Researcher: The site on this actinomycete antibiotic biosynthesis monooxygenase mixes exposed hydrophobic side chains with charged groups and loop backbone. How does an antibody Fv cover the greasy parts while satisfying the polar ones?

The target sequence: MLVLNRFLVPPDTQDDFREQAHAALAALAGCPGYLSGRLARALEDTAAWTLVTEWESVGAYRRALGNFDVKVHATPLLARSLDEPSAFETLAAAGPGEPVTETASDRAAESWR

The starting Fv, numbered sequentially along each chain: VH: QVQLVQSGAEVKKPGSSVKVSCKASGGSLNGYRVSWVRQAPGQGLEWMGWIKSFDLIDNYAQKFQGRVIITADESSNTAYMELNSLKSEDTAVYYCAKRARDSPGLVPFFSVNIFDIWGQGTMVTVSS VL: DIVLTQTPLSLPVSLGDQASISCRSSQSLTYGGENYFIHWYLQKPGQSPKLLIYKASERFSGVPDRFSGSGSGTDFTLKISRVEAEDLGVYFCSQNFQPNRITFGAGTKLELK

Structure prediction before any mutation:
Amino acid sequence: MLVLNRFLVPPDTQDDFREQAHAALAALAGCPGYLSGRLARALEDTAAWTLVTEWESVGAYRRALGNFDVKVHATPLLARSLDEPSAFETLAAAGPGEPVTETASDRAAESWR
Amino acid sequence: QVQLVQSGAEVKKPGSSVKVSCKASGGSLNGYRVSWVRQAPGQGLEWMGWIKSFDLIDNYAQKFQGRVIITADESSNTAYMELNSLKSEDTAVYYCAKRARDSPGLVPFFSVNIFDIWGQGTMVTVSS
Amino acid sequence: DIVLTQTPLSLPVSLGDQASISCRSSQSLTYGGENYFIHWYLQKPGQSPKLLIYKASERFSGVPDRFSGSGSGTDFTLKISRVEAEDLGVYFCSQNFQPNRITFGAGTKLELK
Repeated sequence: MLVLNRFLVPPDTQDDFREQAHAALAALAGCPGYLSGRLARALEDTAAWTLVTEWESVGAYRRALGNFDVKVHATPLLARSLDEPSAFETLAAAGPGEPVTETASDRAAESWR
Repeated sequence: QVQLVQSGAEVKKPGSSVKVSCKASGGSLNGYRVSWVRQAPGQGLEWMGWIKSFDLIDNYAQKFQGRVIITADESSNTAYMELNSLKSEDTAVYYCAKRARDSPGLVPFFSVNIFDIWGQGTMVTVSS
Repeated sequence: DIVLTQTPLSLPVSLGDQASISCRSSQSLTYGGENYFIHWYLQKPGQSPKLLIYKASERFSGVPDRFSGSGSGTDFTLKISRVEAEDLGVYFCSQNFQPNRITFGAGTKLELK
């Protein structure tokens, strides 16, 4: 399961944003079911940033957002994100040199009306 | 066409709390930011905060931090706003609002939160 | 928080008049010359607010072409070329440049002389 948050970060605020994002990643990374996370900036527009995290399940992600350290250190940053879809179920993946592996969706009909 | 239907008018005493509901029909609240905006009689609009129903991320205006609790219940497709320690200046109409699914606010790198769907408003009167 | 200052607060008109409403921001609401984080709402008597103009100048669906928005940076204007009775009410500007700290202007009441 992937979570992708995008941000508009003006150049004069990027040092503060990065500091907050490091704290957010640290809090999220301490939660059960966290797999990985990355803070990245668009090469095409240096004010466009993204925080991408990977979780074992939707349940793991939702439980992490109930954690005290996450509410203090991550939720304020995530609230600065653009108002768009952010939570994605993983449907396929491939490692280096590996075949594509697929995962069946268990929520397709209801969530996409 | 998503519609937001709010709970009925309330009369409250100073020092008490109020909890207003905002139920969606014609679509799910899941994954949307539901904002609460209030308007005192003869006054302007005041944004209070929002909740994102899927992950329950909540966010508040500084003026209301510590007094307001915004929640959502996925199973009932309903968002709630609870305002505590009520004062006479909290007498207002309280609106819920959200972006539509096909909102025109989307742009190449920066989609924006506009309010193109509003609830009908809930009058809360705090009697002295 | 970003402060939006609307002028005038009250605008008496006769039907058929041209009307002009200003919104000034405490900081820029534009990014990259193309991204505008200011929107206009109309609240008619006894009704919920309705979206009128988004991204400074774009008319929302069903909004008549007598409404136009313009401006950049910190200065924005809403114009009505010929006021009709259905246009009476209170006009609010709003910003979401900070999606975690949305604010409104105080409003401009468009009313008959």

Modeller: All structures and binding effects here are computed, not measured, and may be mistaken. VH CDR-H2 lies against the target's helices, around V58, Y61, L65 and L78. VH R33, K52 and R99 meet the target loop from S81 to S86. CDR-H3 reaches the strand carrying target R6 and L8, and VL touches L8 and R80.

Researcher: What does VH N113K, in CDR-H3, do?

Modeller: It is predicted to be helpful, and becomes the running best. The asparagine rests against target D83, while the lysine has no stable partner. Elsewhere, VH K52 and R99 gain hydrogen bonds to the backbone of target E84 and D83, though VH F110 leaves target L82. Positive charge may suit this acidic loop, but any benefit appears indirect.

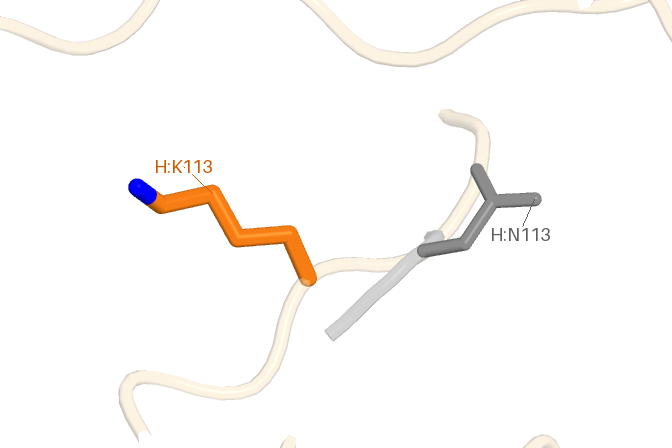
VH N113K, with no target residue near enough to draw; in the close-ups, old side chains are gray, new ones orange and target residues blue. Dashes in these pictures mark polar contacts in a single prediction; the description keeps to bonds found in a majority of the models.

Researcher: And VH R33K, in CDR-H1?

Modeller: That variant is predicted to bind worse. The arginine hydrogen-bonds to target S81 and the backbone of S81 and L82, and forms a salt bridge with D83. Lysine merely leans against D83. It keeps the charge, but its single amino group probably cannot replace the broad guanidinium, which donates hydrogen bonds in several directions.

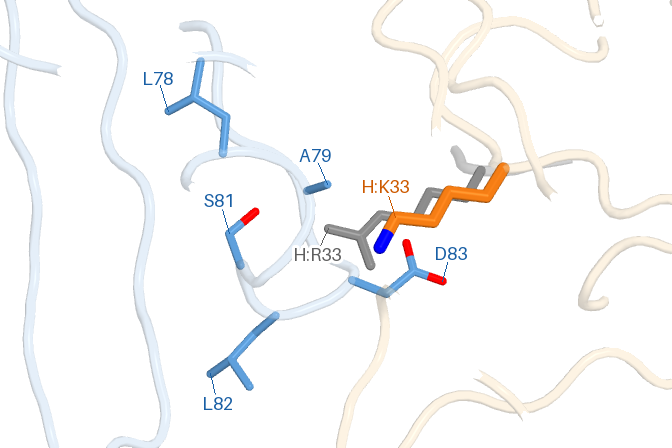
VH R33K beside target S81, L82 and D83.

Researcher: What about VH N59K, in CDR-H2?

Modeller: The prediction is that it is harmful. Asparagine sits against target A79, which lysine only grazes, and VH R33 loses its bond to the target L82 backbone. A long, charged side chain seems a poor match for this small helical residue.

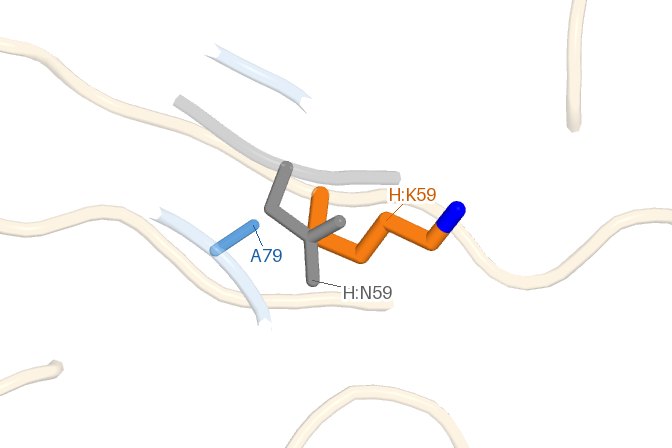
VH N59K beside target A79.

Researcher: How does VH D55V, in the same loop, fare?

Modeller: It is predicted to be harmless, with no real gain, so the aspartate stays. Aspartate hydrogen-bonds to target Y61 and contacts Y61 and L65, whereas valine keeps only nonpolar contact with Y61. Perhaps the lost bond is offset by no longer having to strip water from a carboxylate.

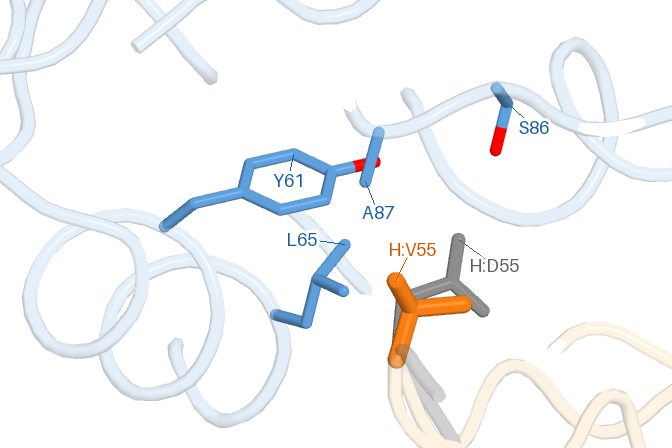
VH D55V near target Y61 and L65.

Researcher: What happens with VL P99L, in CDR-L3?

Modeller: Binding is predicted to be worse. Proline lies against target R80, while leucine reaches L82 instead. VH Y32 picks up target P85 and new backbone hydrogen bonds appear, but the salt bridge from VH R33 to target D83 goes, as does VH F110's contact with target A48. Proline's rigidity may help hold the loop in place, though these scattered changes give no single cause.

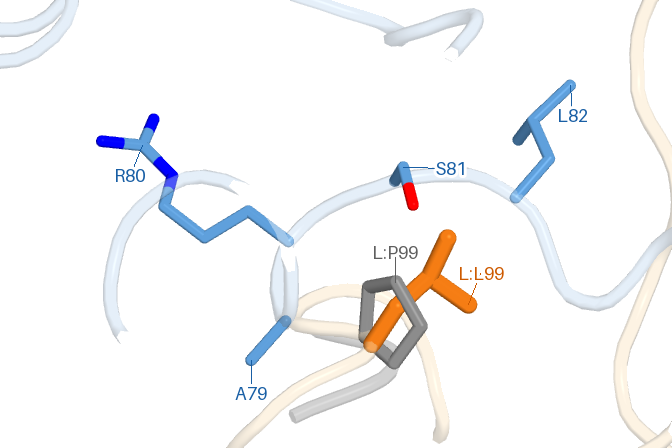
VL P99L near target R80 and L82.

Researcher: And VH F109Y, in CDR-H3?

Modeller: Predicted binding is essentially unchanged, and the running best keeps phenylalanine. Both residues hydrogen-bond to target R6 through their own backbone and touch A48. The ring trades contact with R6 for A42, and the added hydroxyl finds no partner, which suggests it has little to offer here.

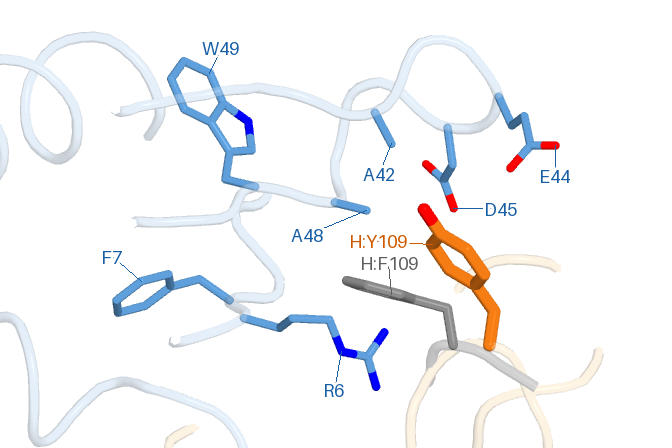
VH F109Y near target R6, A42 and A48.

Researcher: What does VH G31N do in CDR-H1?

Modeller: It is predicted to be neutral and is not kept. Neither glycine nor asparagine makes lasting contact with the target, so the new amide presumably has nothing to add.

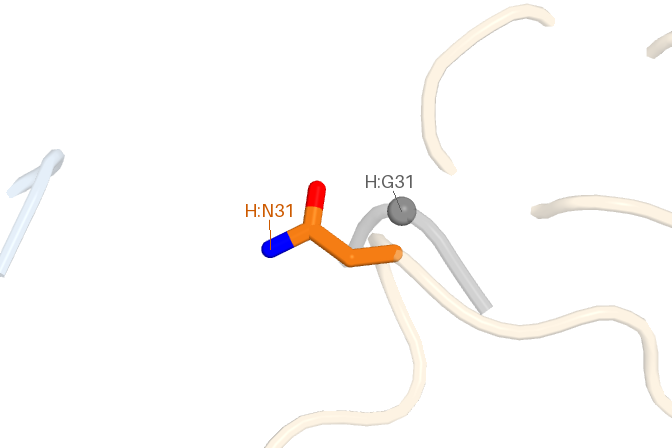
VH G31N, with no target residue close enough to draw.

Researcher: What about VH R33Y/K52R/F54Y/I57L, across CDR-H1 and CDR-H2?

Modeller: This variant is predicted to bind far worse. No reliable pose emerges, so its contacts cannot be read. In the running best, VH R33 and K52 hydrogen-bond to the target loop, VH F54 meets target V58, R62 and A87, and VH I57 meets target L65 and L78. Polar and hydrophobic contacts are disturbed together, and no one substitution can be blamed.

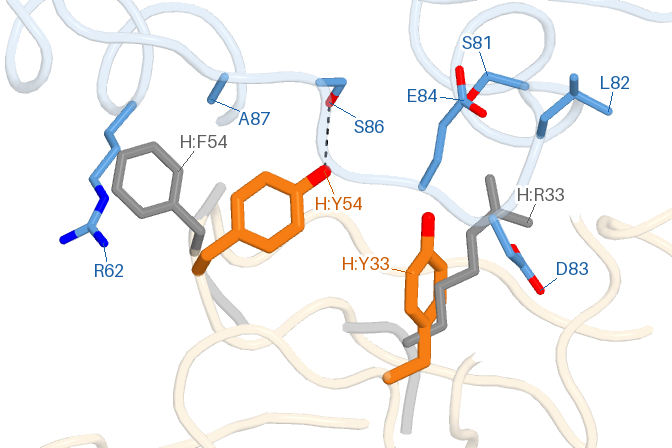
VH F54Y and R33Y, with target R62, S81, L82, D83, E84, S86 and A87.

Researcher: And VH R33N alone?

Modeller: It is predicted to be very harmful. Asparagine touches target D83 and bonds to it through its own backbone, but the arginine's salt bridge and its hydrogen bonds to S81 and L82 disappear. VL Y31 also loses target D45. VH K113 gains a bond to the target S81 backbone, apparently without compensating. A short, neutral amide seems unable to span this stretch of loop.

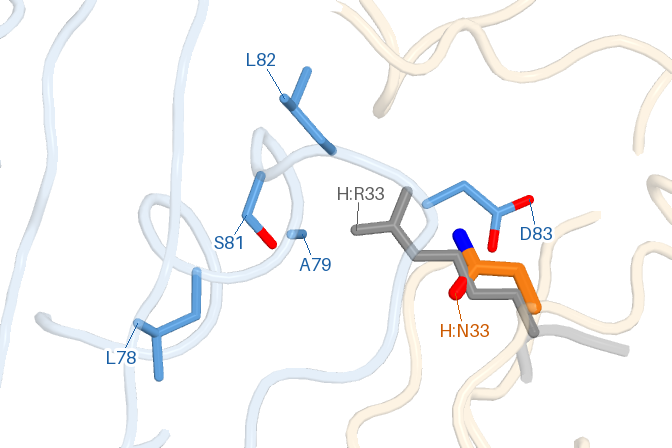
VH R33N beside target S81, L82 and D83.

Researcher: How about VH I57M, in CDR-H2?

Modeller: The variant is predicted to bind better and becomes the running best, carrying VH N113K with it. Isoleucine contacts target L65 and L78, while methionine keeps L78 and exchanges L65 for T75. Its flexible, unbranched chain may fit this helical surface more easily. VH Y32 also settles against target E84 and P85. VH R33 trades its salt bridge with target D83 for a hydrogen bond from its own backbone, so that salt bridge looks dispensable.

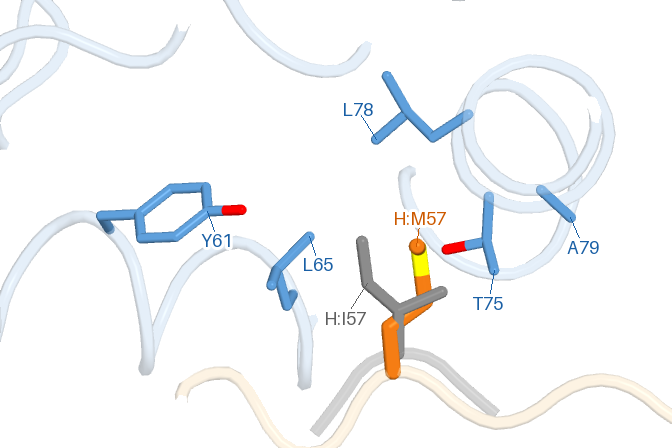
VH I57M among target L65, T75 and L78.

Researcher: What does VH R33K do on this background?

Modeller: Again it is predicted to be harmful. This time lysine retains the contacts with target D83 and the bond to the S81 backbone, but misses arginine's additional hydrogen bond to S81. Every single substitution here so far loses hydrogen bonding to that serine, which suggests that arginine's geometry matters beyond its charge.

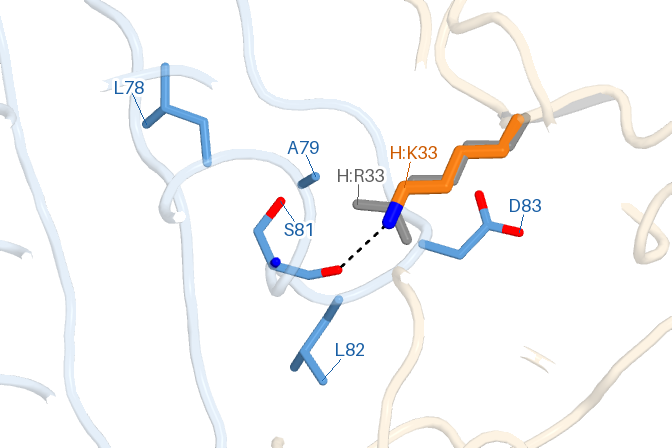
VH R33K on the I57M background, beside target S81, L82 and D83.

Researcher: And VH F54L, in CDR-H2?

Modeller: Much worse binding is predicted. Phenylalanine touches both target V58 and A87. Leucine keeps A87 and the hydrogen bond from its own backbone to R62, but loses V58. VH D55's bond to target Y61 also goes, along with VH Y32's contact with target E84 and VH R33's backbone bond to target D83. The ring probably fills a space that leucine cannot, steadying its neighbours.

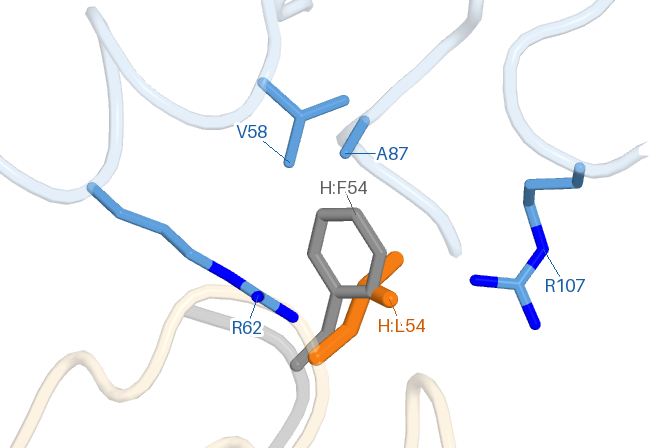
VH F54L among target V58, R62 and A87.

Researcher: What about VH R33Y/F54L/F109L together with VL Y31R, in CDR-L1?

Modeller: The combination is predicted to be very harmful. The pose shifts. VH Y33 loses the arginine's hydrogen bonds and only skims target L78, A79 and D83. VH L54 keeps just its backbone bond to target R62, and VH L109 loses target R6 and A48. VL Y31 had touched target L8 and A47 and bonded to D45, whereas its replacement sits near the like charge of target R80. A new salt bridge from VH D58 to target K71 does not rescue it. F54L is already costly alone, but the others' shares cannot be separated.

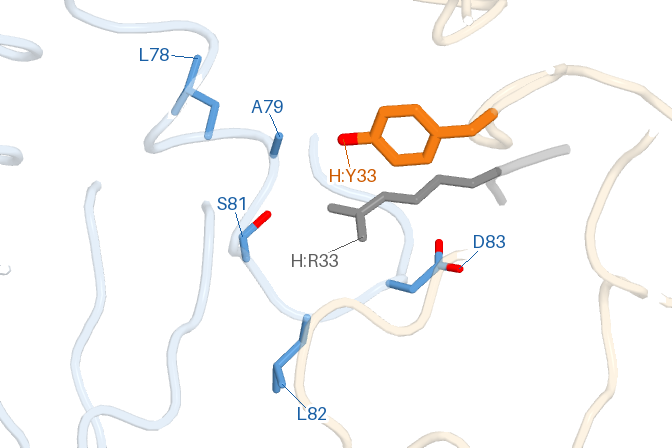
VH R33Y near target L78, A79, S81 and D83.

Researcher: And VH G105P/F109G/F110L, in CDR-H3, with VL G32N, in CDR-L1?

Modeller: This variant is predicted to bind better and becomes the running best. VH G109 gives up the ring's contacts with target R6 and A48 but preserves the backbone bond to R6. VH L110 keeps target L8 while losing A48 and L82. VH 105 and VL 32 have no persistent target contact before or after. VL Y31 also loses its bond to target D45, and VL F97 leaves target L8. These losses do not explain the gain. Proline might stiffen CDR-H3, but no substitution is isolated, so none can take the credit.

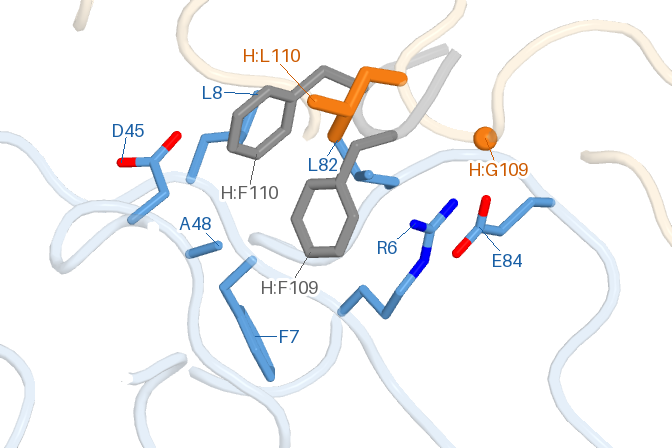
VH F110L and F109G near target R6, L8, A48 and L82.

Researcher: Which design comes out best overall?

Modeller: That last one, which is predicted to bind far better than the start, with a confidently modelled interface. It carries VH I57M/G105P/F109G/F110L/N113K and VL G32N.

Its sequence: VH: QVQLVQSGAEVKKPGSSVKVSCKASGGSLNGYRVSWVRQAPGQGLEWMGWIKSFDLMDNYAQKFQGRVIITADESSNTAYMELNSLKSEDTAVYYCAKRARDSPPLVPGLSVKIFDIWGQGTMVTVSS VL: DIVLTQTPLSLPVSLGDQASISCRSSQSLTYNGENYFIHWYLQKPGQSPKLLIYKASERFSGVPDRFSGSGSGTDFTLKISRVEAEDLGVYFCSQNFQPNRITFGAGTKLELK

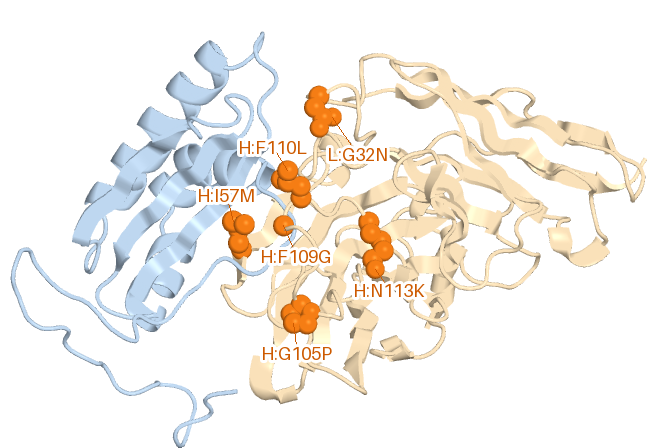
The final complex, with the target pale blue, the binder pale orange and side chains that differ from the start as orange spheres.

Researcher: So what does this target want from a binder?

Modeller: The predictions favor arginine at VH 33, hydrogen-bonding to target S81 and lying against D83, with VH K52 and R99 bonding to the same loop and lysine at VH 113. On the helices, they favor phenylalanine at VH 54, reaching target V58 and A87, and flexible, hydrophobic methionine at VH 57, against T75 and L78.

At the strand, VH 109 bonds to target R6 through its backbone and, in the final combination, needs no ring. Target L8 remains covered by hydrophobic VH L110, VL Y31 and VL F37. VH 31 and 55 tolerate the substitutions tried.

The predictions argue against lysine or asparagine at VH 33, leucine at VH 54, lysine in place of VH N59 beside target A79, and leucine in place of VL P99 beside target R80. Keeping only the charge at VH 33, or only the hydrophobicity at VH 54, is predicted to fall short, so shape seems to matter at both.